# Side-chain chemistry at an antibody interface with a bacterial FMN-binding protein

The site on this bacterial FMN-binding protein posed a mixed chemical problem. Exposed phenylalanines and leucines lay among basic and acidic side chains, so a binder had to cover nonpolar surface without stranding the neighbouring charges.

Target sequence: MIRFSRILAMSVLVLSATSGQGQARLLLSRKEALGLAFPADAVVEKKNAFLSKEDLTAVQREARAPVDSRLWTYFVAESSGRVVGYAYFDRVVIRTMPATVMAAISPEGSLRFLEVLSFDEPEDYLPLKRWLKLFEGKADPQRVRVGDAIRNVTGATLTSHALTDAARRLLGLHRTLHPTSDNER

Starting antibody Fv: VH: EVQLLESGGGLVQPGGSLRLSCAASGFDFRFSSMSWVRQAPGKGLEWVSAIGGLFDDTYYADSVKGRFTISRDNSKNTLYLQMNSLRAEDTAVYYCVKGQHQDGDGPDAALDSWGRGTTVTVSS VL: QSVLTQPPSVSEAPGQRVTIACSGSSSDFGRRFVSWYQQLPGKAPTLLIYYDDDRPSGVSDRFSGSKSGTSASLAISGLQSEDEADYYCAADDSSSNSVVFGGGTKVTVL

A model of the two together, with the target as the first chain:
Amino acid sequence: MIRFSRILAMSVLVLSATSGQGQARLLLSRKEALGLAFPADAVVEKKNAFLSKEDLTAVQREARAPVDSRLWTYFVAESSGRVVGYAYFDRVVIRTMPATVMAAISPEGSLRFLEVLSFDEPEDYLPLKRWLKLFEGKADPQRVRVGDAIRNVTGATLTSHALTDAARRLLGLHRTLHPTSDNER
Amino acid sequence: EVQLLESGGGLVQPGGSLRLSCAASGFDFRFSSMSWVRQAPGKGLEWVSAIGGLFDDTYYADSVKGRFTISRDNSKNTLYLQMNSLRAEDTAVYYCVKGQHQDGDGPDAALDSWGRGTTVTVSS
Amino acid sequence: QSVLTQPPSVSEAPGQRVTIACSGSSSDFGRRFVSWYQQLPGKAPTLLIYYDDDRPSGVSDRFSGSKSGTSASLAISGLQSEDEADYYCAADDSSSNSVVFGGGTKVTVL
């Protein structure tokens, strides 16, 4: 298999609004990420969730991972008066440096995709888009684990676990904020 | 260790302008919610403005909307407050404050680290 | 804007327990997080309680927070002379995307 480290560097340098910072750290702006998550004609509303202690416990149980924040900002998209998607954001530490990820979630509660917005570790640890596709269609946080539904990225074990934990956390958060109908539980 | 150091305070006439700065270190500044809180002499605390940690959305108290602008420069780890059309009631110590939340982009009532403050006096 | 109401002062003997009430004016207060701050004379405030009842690392367990309905409370057990300070509650205000502070309560140790 051909090593893609050079190609990842080229694709990681995503143009964003110039802020005077190095572009290598920011892969996608909020506007760009939401544009990937939602149809162009959707009306997008920003929401803040204030988790009760019961909600926090439920999210941590679903995620099987620590959840330190009780305030979460997320986005709901509507088209023709119907919800067409949700977008959630998490900040994680990979090895020693932060990354920001987005989970795009369908109205039915499945993960459409996971996207990396910023990544401060060397690009060799940035996962390929092909690996990120492993998260597509996942709805049950208990199945989203390295060594279960998610394969490890060779040479980037900490990245694989951190991003998989984030996906599990954000699925758990969504399920807590927008539980399935009574007929599905 | 979180450190926040405010500067740029001083004496200014009503209607004047002033820009406050806050040098930050010891945390990931780019992803932290930041606020300005002020305290008039002998009075209580008043929240002034915030900038969100995820997306830099900005928020203002009604008393300063349209006159004050919060911003930050992540390359310099510096928070700013541009204050225009200053009034006598803006006289206060201004604190630079870090929020607790890393995943919210709204104002944060959990303000876990405070600077020592910088004094603004608006007097004719 | 929302208003957070605190008593202007409370006092109690050393070793006793004192409580400070913080009452919210909006019906949404119960769904928002309350934080509490201590301000020693001439100093910047410090965070004592967040998320209604959580303590930051390093804050004594003599300080505890609670919230029920439209009222929150800070309790100081085993009152000591160094607890003499001003105490403020703060909460998010959902109607204006803002933070509101209470007027402050001076604690006096008798």

Residues were numbered sequentially along each chain, not by an antibody scheme. All structures, and all judgements of whether binding rose, fell or held, were computed rather than measured. Each variant was built on the current lead, initially the starting Fv.

## The aromatic patches and their charged rims

The first variant carried tryptophan in place of both heavy-chain Tyr59 and light-chain Arg32, and aspartate in place of light-chain Phe33. Tyr59 had hydrogen-bonded to target Lys46, while both light-chain residues had lain against target Phe50, with Phe33 also reaching Leu51 and Arg70. These changes were predicted to impair binding severely. No reliable complex emerged, perhaps because a carboxylate suited the nonpolar patch poorly.

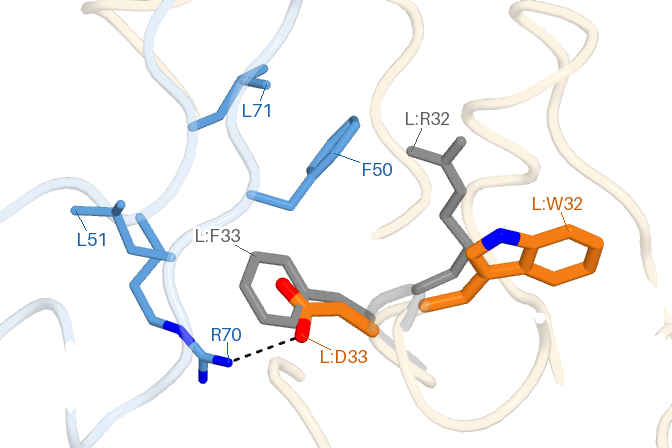
Light-chain Asp33 and Trp32 near target Phe50, Leu51 and Arg70, with old side chains gray, new ones orange and target residues blue. Here and below, any dashes link polar atoms that lie close in one sampled model; the text goes by what most predictions agree on, which may be fewer bonds.

Next came glutamate in place of heavy-chain Arg30, which had paired with target Asp120, and isoleucine in place of heavy-chain Leu54, which had rested on target Phe89. Against the current lead, predicted binding was far worse. The placement was uncertain, but charge repulsion from target Asp120 and a branched side chain fitting poorly on Phe89 were both plausible causes.

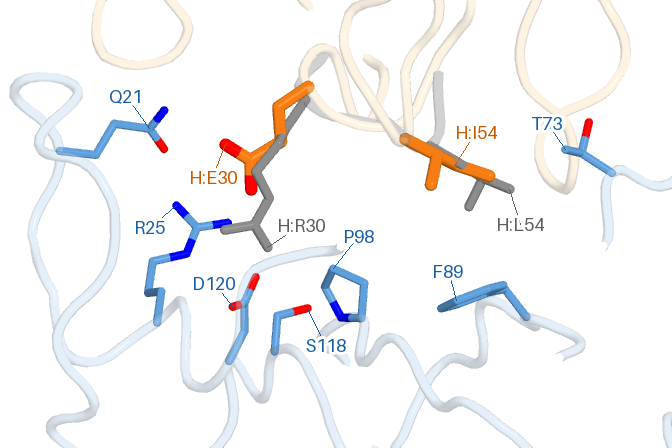
Heavy-chain Ile54 and Glu30, overlaid on the lead's pose near target Phe89 and Asp120.

Another variant had alanine in place of heavy-chain Phe55, aspartate in place of light-chain Tyr51 and glutamate in place of light-chain Asp53. Phe55 had covered target Arg30, Phe75 and Phe89; Tyr51 had leaned on target Arg70; Asp53 had paired with target Lys53. Under these changes, predicted affinity fell sharply. No dependable pose remained, possibly reflecting the loss of aromatic packing on both chains.

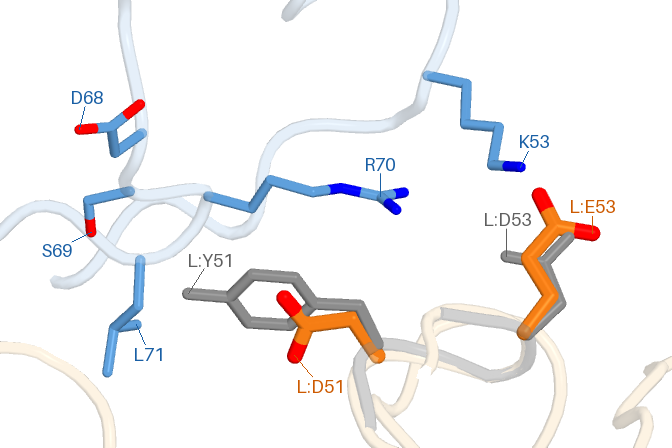
Light-chain Asp51 and Glu53, overlaid on the lead's pose near target Lys53 and Arg70.

Arginine in place of heavy-chain Gln102 was combined with isoleucine in place of heavy-chain Gly106 and valine in place of light-chain Tyr51. Gln102 had lacked a steady partner, Gly106 had grazed target Asn48 and Thr73, and Tyr51 had met target Arg70. The combination was expected to weaken binding greatly. The complex could not be modelled with confidence; isoleucine may have crowded a loop that needed glycine's small size.

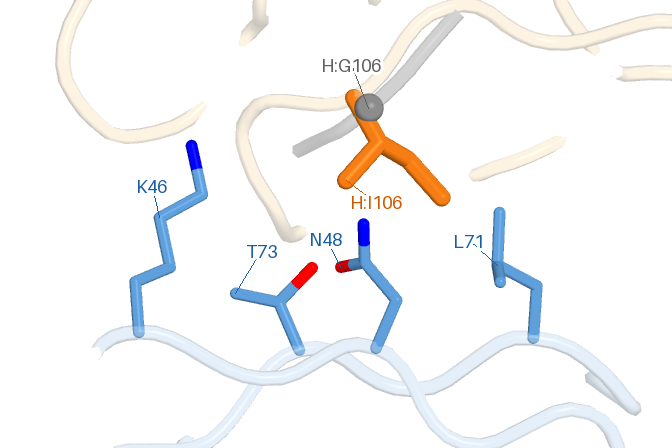
Heavy-chain Ile106, overlaid on the lead's pose near target Asn48 and Thr73.

## The contact rings and the heavy-chain CDR3

Tyrosine in place of heavy-chain Phe55 and serine in place of light-chain Phe33 altered the rings on target Phe89 and Phe50, respectively. With them came asparagine in place of heavy-chain Asp103, which had touched target Ser69 and Trp72 and bonded to the Thr73 and Arg91 backbones, close to the like-charged Asp90. The variant was predicted to bind worse than the current lead. In a shifted pose, Tyr55 left target Phe75 and Phe89, Asn103 exchanged its backbone bonds for one to target Leu71, and Ser33 kept target Phe50 but lost Leu51 and Arg70. The tyrosine hydroxyl may have been unwelcome on the nonpolar patch.

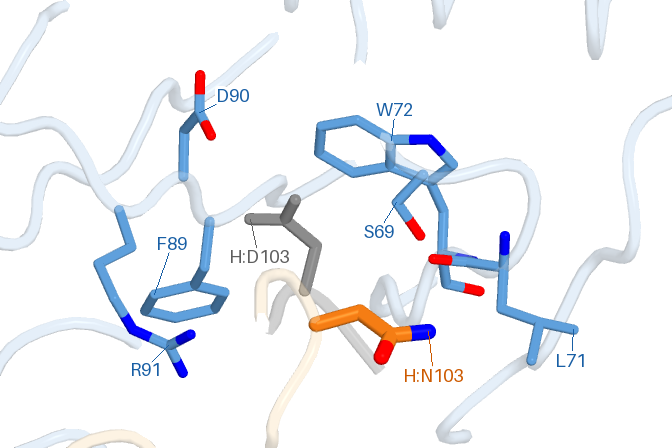
Heavy-chain Asn103 near target Leu71, Trp72 and Asp90.

Tyrosine in place of heavy-chain Phe55 was then paired with tyrosine in place of heavy-chain His101, which had contacted target Leu71. With this pair, expected affinity dropped steeply. No trustworthy pose was found, and either enlarged side chain could have disturbed the fit.

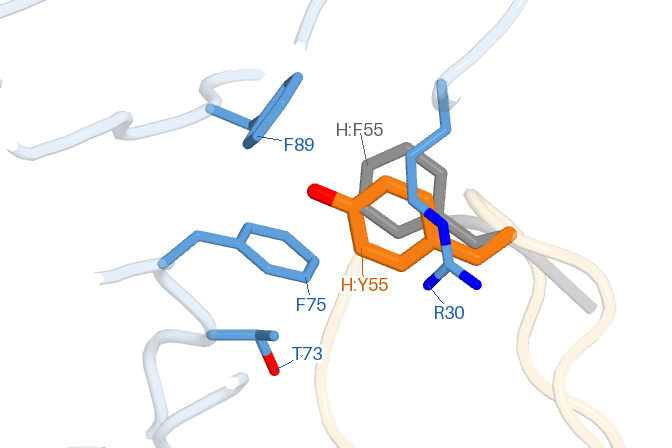
Heavy-chain Tyr55, overlaid on the lead's pose near target Arg30, Phe75 and Phe89.

Alanine in place of heavy-chain Phe31 removed a ring from target Arg91 and Pro98. It accompanied phenylalanine in place of light-chain Tyr51, beside target Arg70, and glutamate in place of light-chain Asp54, which had skimmed target Lys53 and Arg70. Together they were predicted to do great harm to binding. Phe51 still packed on target Arg70, but Ala31 lost target Pro98, and the altered pose brought heavy-chain Arg30 near target Arg91. Repulsion and poorer packing may both have contributed.

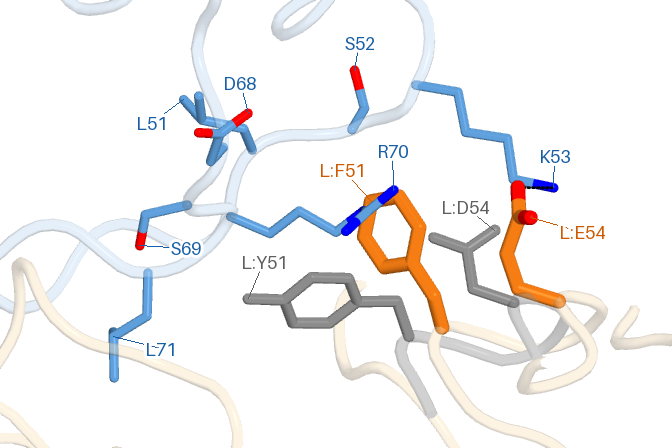
Light-chain Phe51 and Glu54 near target Lys53 and Arg70.

Tyrosine in place of heavy-chain Phe55 recurred with tryptophan in place of light-chain Phe33, enlarging the rings on target Phe89 and Phe50. Predicted binding was much poorer than the current lead's. The model gave no reliable arrangement, perhaps because these patches fitted phenylalanine closely.

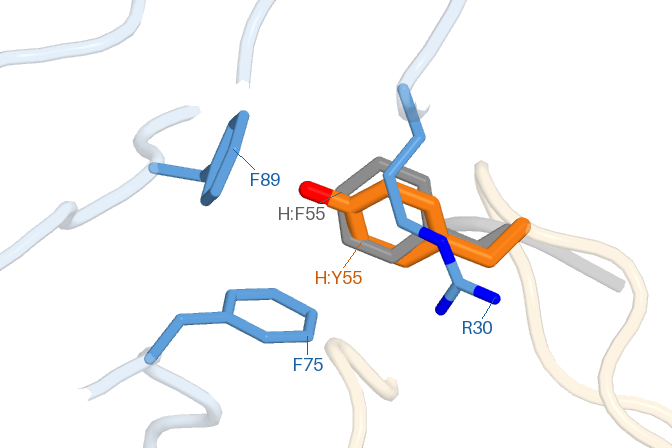
Heavy-chain Tyr55, overlaid on the lead's pose beside target Arg30, Phe75 and Phe89.

The next variant had phenylalanine in place of heavy-chain Tyr59, proline in place of heavy-chain Asp105 and leucine in place of light-chain Phe33, the ring on target Phe50. Tyr59 and Asp105 had both engaged target Lys46, and the Asp105 backbone had bonded to target Thr73. Under these changes, computed affinity declined heavily. The pose was unresolved, but losing the hydroxyl and carboxylate would have left that lysine with fewer partners.

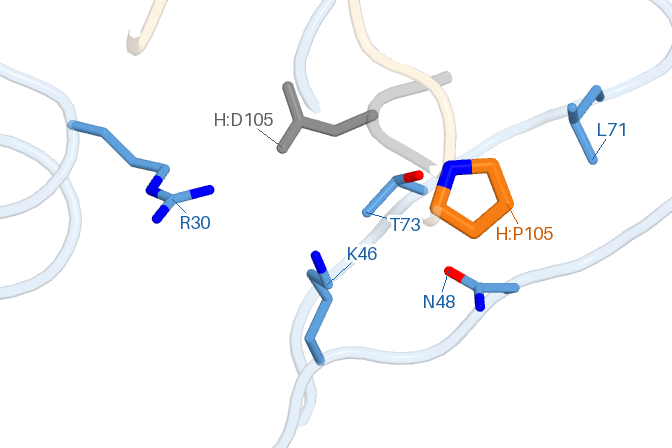
Heavy-chain Pro105 near target Lys46 and Thr73.

## The CDR3 loops and neighbouring contacts

Histidine in place of heavy-chain Asp103, near target Asp90, was tested with valine in place of light-chain Asp92, which had touched target Phe50. The pair made little difference to predicted binding and was not retained. His103 hydrogen-bonded to target Asp90 and kept the Thr73 backbone pairing, while Val92 had no steady contact. Relief of repulsion may have been offset by lost contacts, including the bond to the target Arg91 backbone.

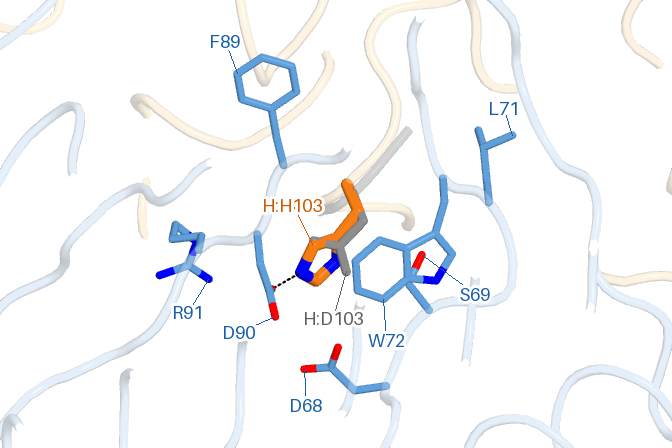
Heavy-chain His103 near target Trp72, Asp90 and Arg91.

A heavy-chain variant carried glutamine in place of Phe55, glutamate in place of Asp57 and tryptophan in place of Pro107. Phe55 had covered target Phe75 and Phe89, Asp57 had bridged target Arg30 and Lys46, and Pro107 had brushed target Leu71. Relative to the current lead, it was predicted to bind far less well. No credible pose emerged; a polar amide was likely a poor substitute for the ring, although the other changes could also have mattered.

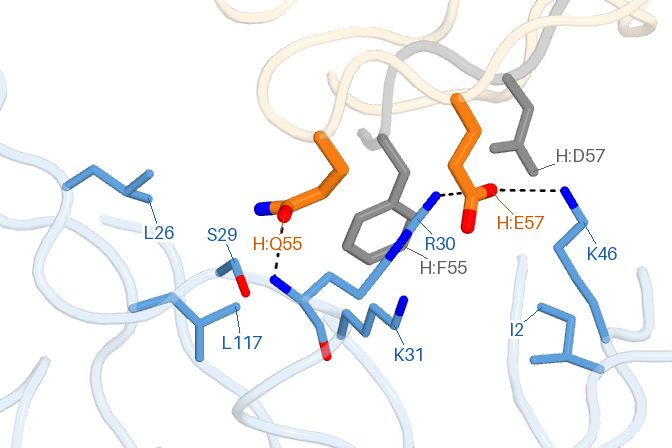
Heavy-chain Gln55 and Glu57 near target Arg30 and Lys46.

Arginine was then introduced in place of both heavy-chain Asp103, beside target Asp90, and light-chain Ser94, which had no regular partner. With these changes, predicted affinity rose, and the variant became the current lead. The pose shifted, and Arg103 formed salt bridges with target Asp68 and Asp90 while keeping the backbone bonds to Thr73 and Arg91. Arg94 settled on target Phe50 as light-chain Arg32 left it. Turning repulsion into attraction was a plausible explanation, but neither change was tested alone.

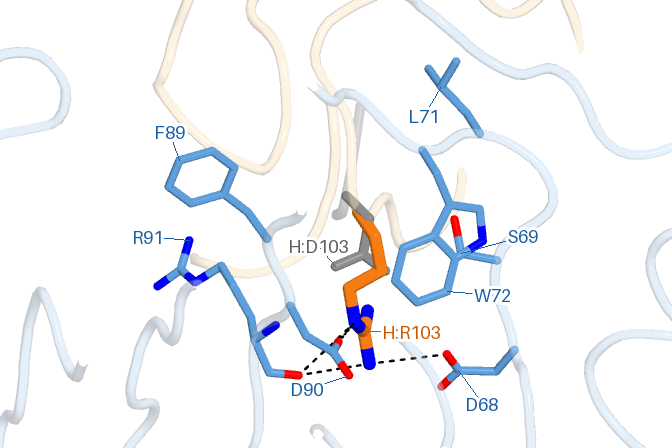
Heavy-chain Arg103 near target Asp68, Trp72 and Asp90.

On this background came serine in place of heavy-chain Gly106, leucine in place of light-chain Asp53 and tyrosine in place of light-chain Arg94. The old residues had, respectively, grazed target Asn48 and Leu71, paired with target Lys53 and rested on target Phe50. The changes were predicted to reduce binding substantially. Ser106 and Tyr94 kept similar contacts, whereas Leu53 had no stable partner. The lost salt bridge may have mattered, as may the loss of the heavy-chain Gly53 backbone bond to target Arg91.

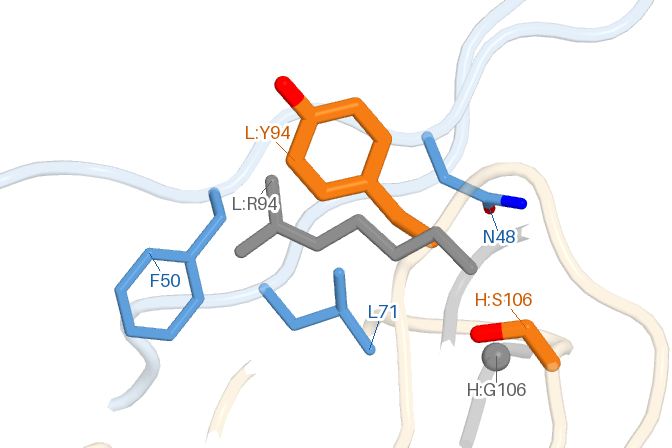
Heavy-chain Ser106 and light-chain Tyr94 near target Asn48, Phe50 and Leu71.

## Around the heavy-chain CDR1

Tyrosine in place of heavy-chain Phe31, which had contacted target Arg91, Val93 and Pro98, was combined with serine in place of heavy-chain Leu54, which had met target Phe89 and Arg91. The prediction was far worse than for the current lead. Tyr31 lost target Val93, Ser54 made no lasting contact, and the heavy-chain Gly53 backbone bond disappeared. Serine was probably too small and polar to cover target Phe89.

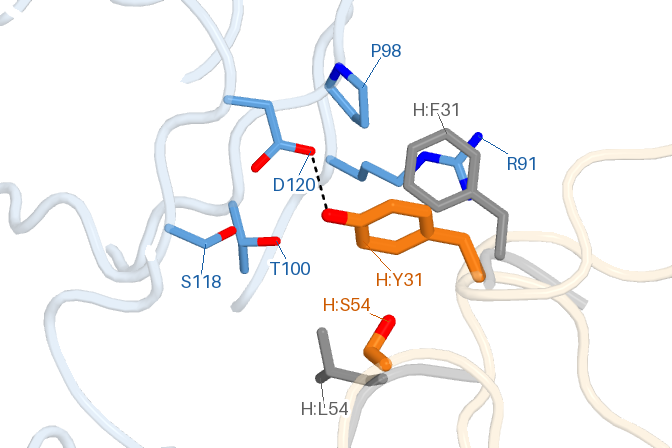
Heavy-chain Tyr31 and Ser54 near target Arg91 and Pro98, with the previous binder overlaid on the new pose.

Threonine in place of heavy-chain Asp28 and glycine in place of light-chain Arg32 altered residues without steady contacts. They accompanied histidine in place of heavy-chain Arg103, the partner of target Asp68 and Asp90. Under these changes, modelled affinity went up, making this variant the current lead. Thr28 packed on target Pro98, His103 gave up the salt bridges but hydrogen-bonded to target Asp90, and Gly32 only skimmed target Phe50. Heavy-chain Phe31 gained target Ala99, and heavy-chain Phe55 gained target Ser29 and Ala33. This broader packing may have outweighed the lost charge pairs, though no single change could be credited.

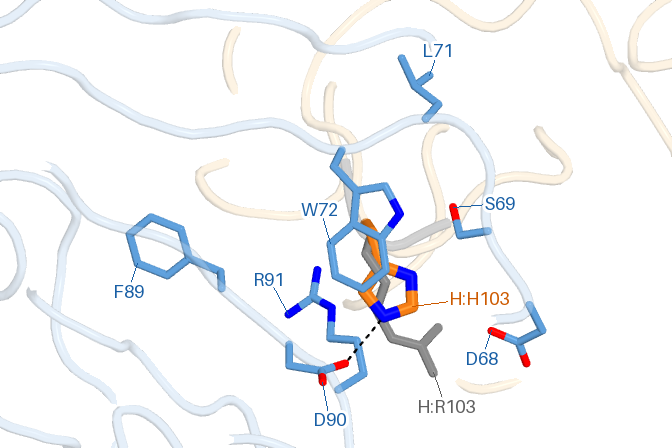
Heavy-chain His103, replacing arginine, near target Asp68, Trp72 and Asp90.

Serine in place of heavy-chain Arg30, by then hydrogen-bonded to target Ser118, came with asparagine in place of light-chain Asp28, which lacked a partner, and leucine in place of light-chain Asp92, on target Phe50. These changes left computed binding about the same and were not kept. The Ser30 backbone bonded to target Arg91, Leu92 still met target Phe50, and Asn28 remained unengaged. The new bond perhaps compensated for small losses elsewhere.

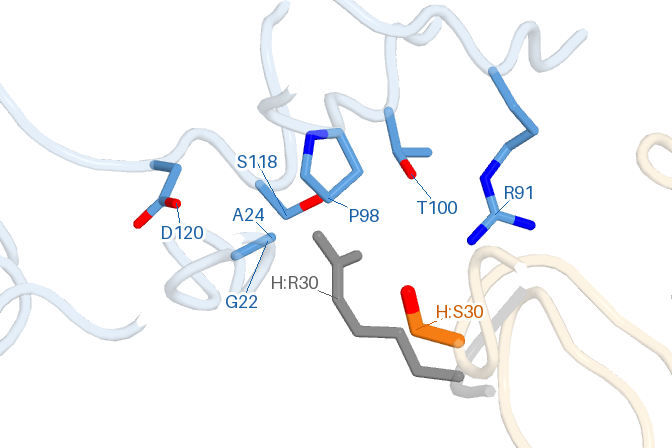
Heavy-chain Ser30 near target Arg91, Ser118 and Asp120.

## What the target favored

The best design differed from the start by heavy-chain Thr28 and His103 and light-chain Gly32 and Arg94. It had a confidently modelled interface and was predicted to bind better than the starting Fv.

Final sequence: VH: EVQLLESGGGLVQPGGSLRLSCAASGFTFRFSSMSWVRQAPGKGLEWVSAIGGLFDDTYYADSVKGRFTISRDNSKNTLYLQMNSLRAEDTAVYYCVKGQHQHGDGPDAALDSWGRGTTVTVSS VL: QSVLTQPPSVSEAPGQRVTIACSGSSSDFGRGFVSWYQQLPGKAPTLLIYYDDDRPSGVSDRFSGSKSGTSASLAISGLQSEDEADYYCAADDRSSNSVVFGGGTKVTVL

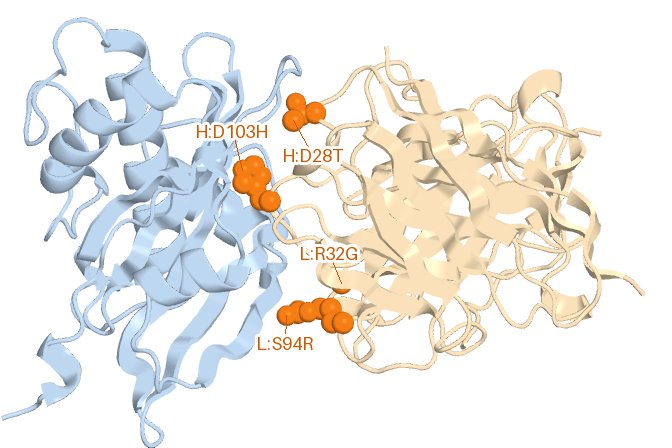
The final complex, with the target pale blue, the binder pale orange and side chains differing from the start as orange spheres.

Because changes always came in groups, preferences at single positions remained inferences. The predictions favored nonpolar cover from heavy-chain Leu54 and Phe55 around target Phe89, heavy-chain Phe31 over target Arg91 and Pro98, and light-chain Phe33 and Tyr51 along target Phe50 and Arg70. They also favored keeping partners for the target's basic residues: heavy-chain Asp57, Tyr59 and Asp105 around Lys46, and light-chain Asp53 at Lys53.

Near target Asp90, the better designs carried a hydrogen-bond donor, histidine or arginine, at heavy-chain position 103, with its backbone paired to target Thr73. Heavy-chain position 30 accepted serine, and light-chain position 92 accepted valine or leucine. The predictions argued against shrinking, enlarging or adding polarity to the contact phenylalanines, replacing heavy-chain Leu54 or Gly106, and removing the partners of the target's lysines.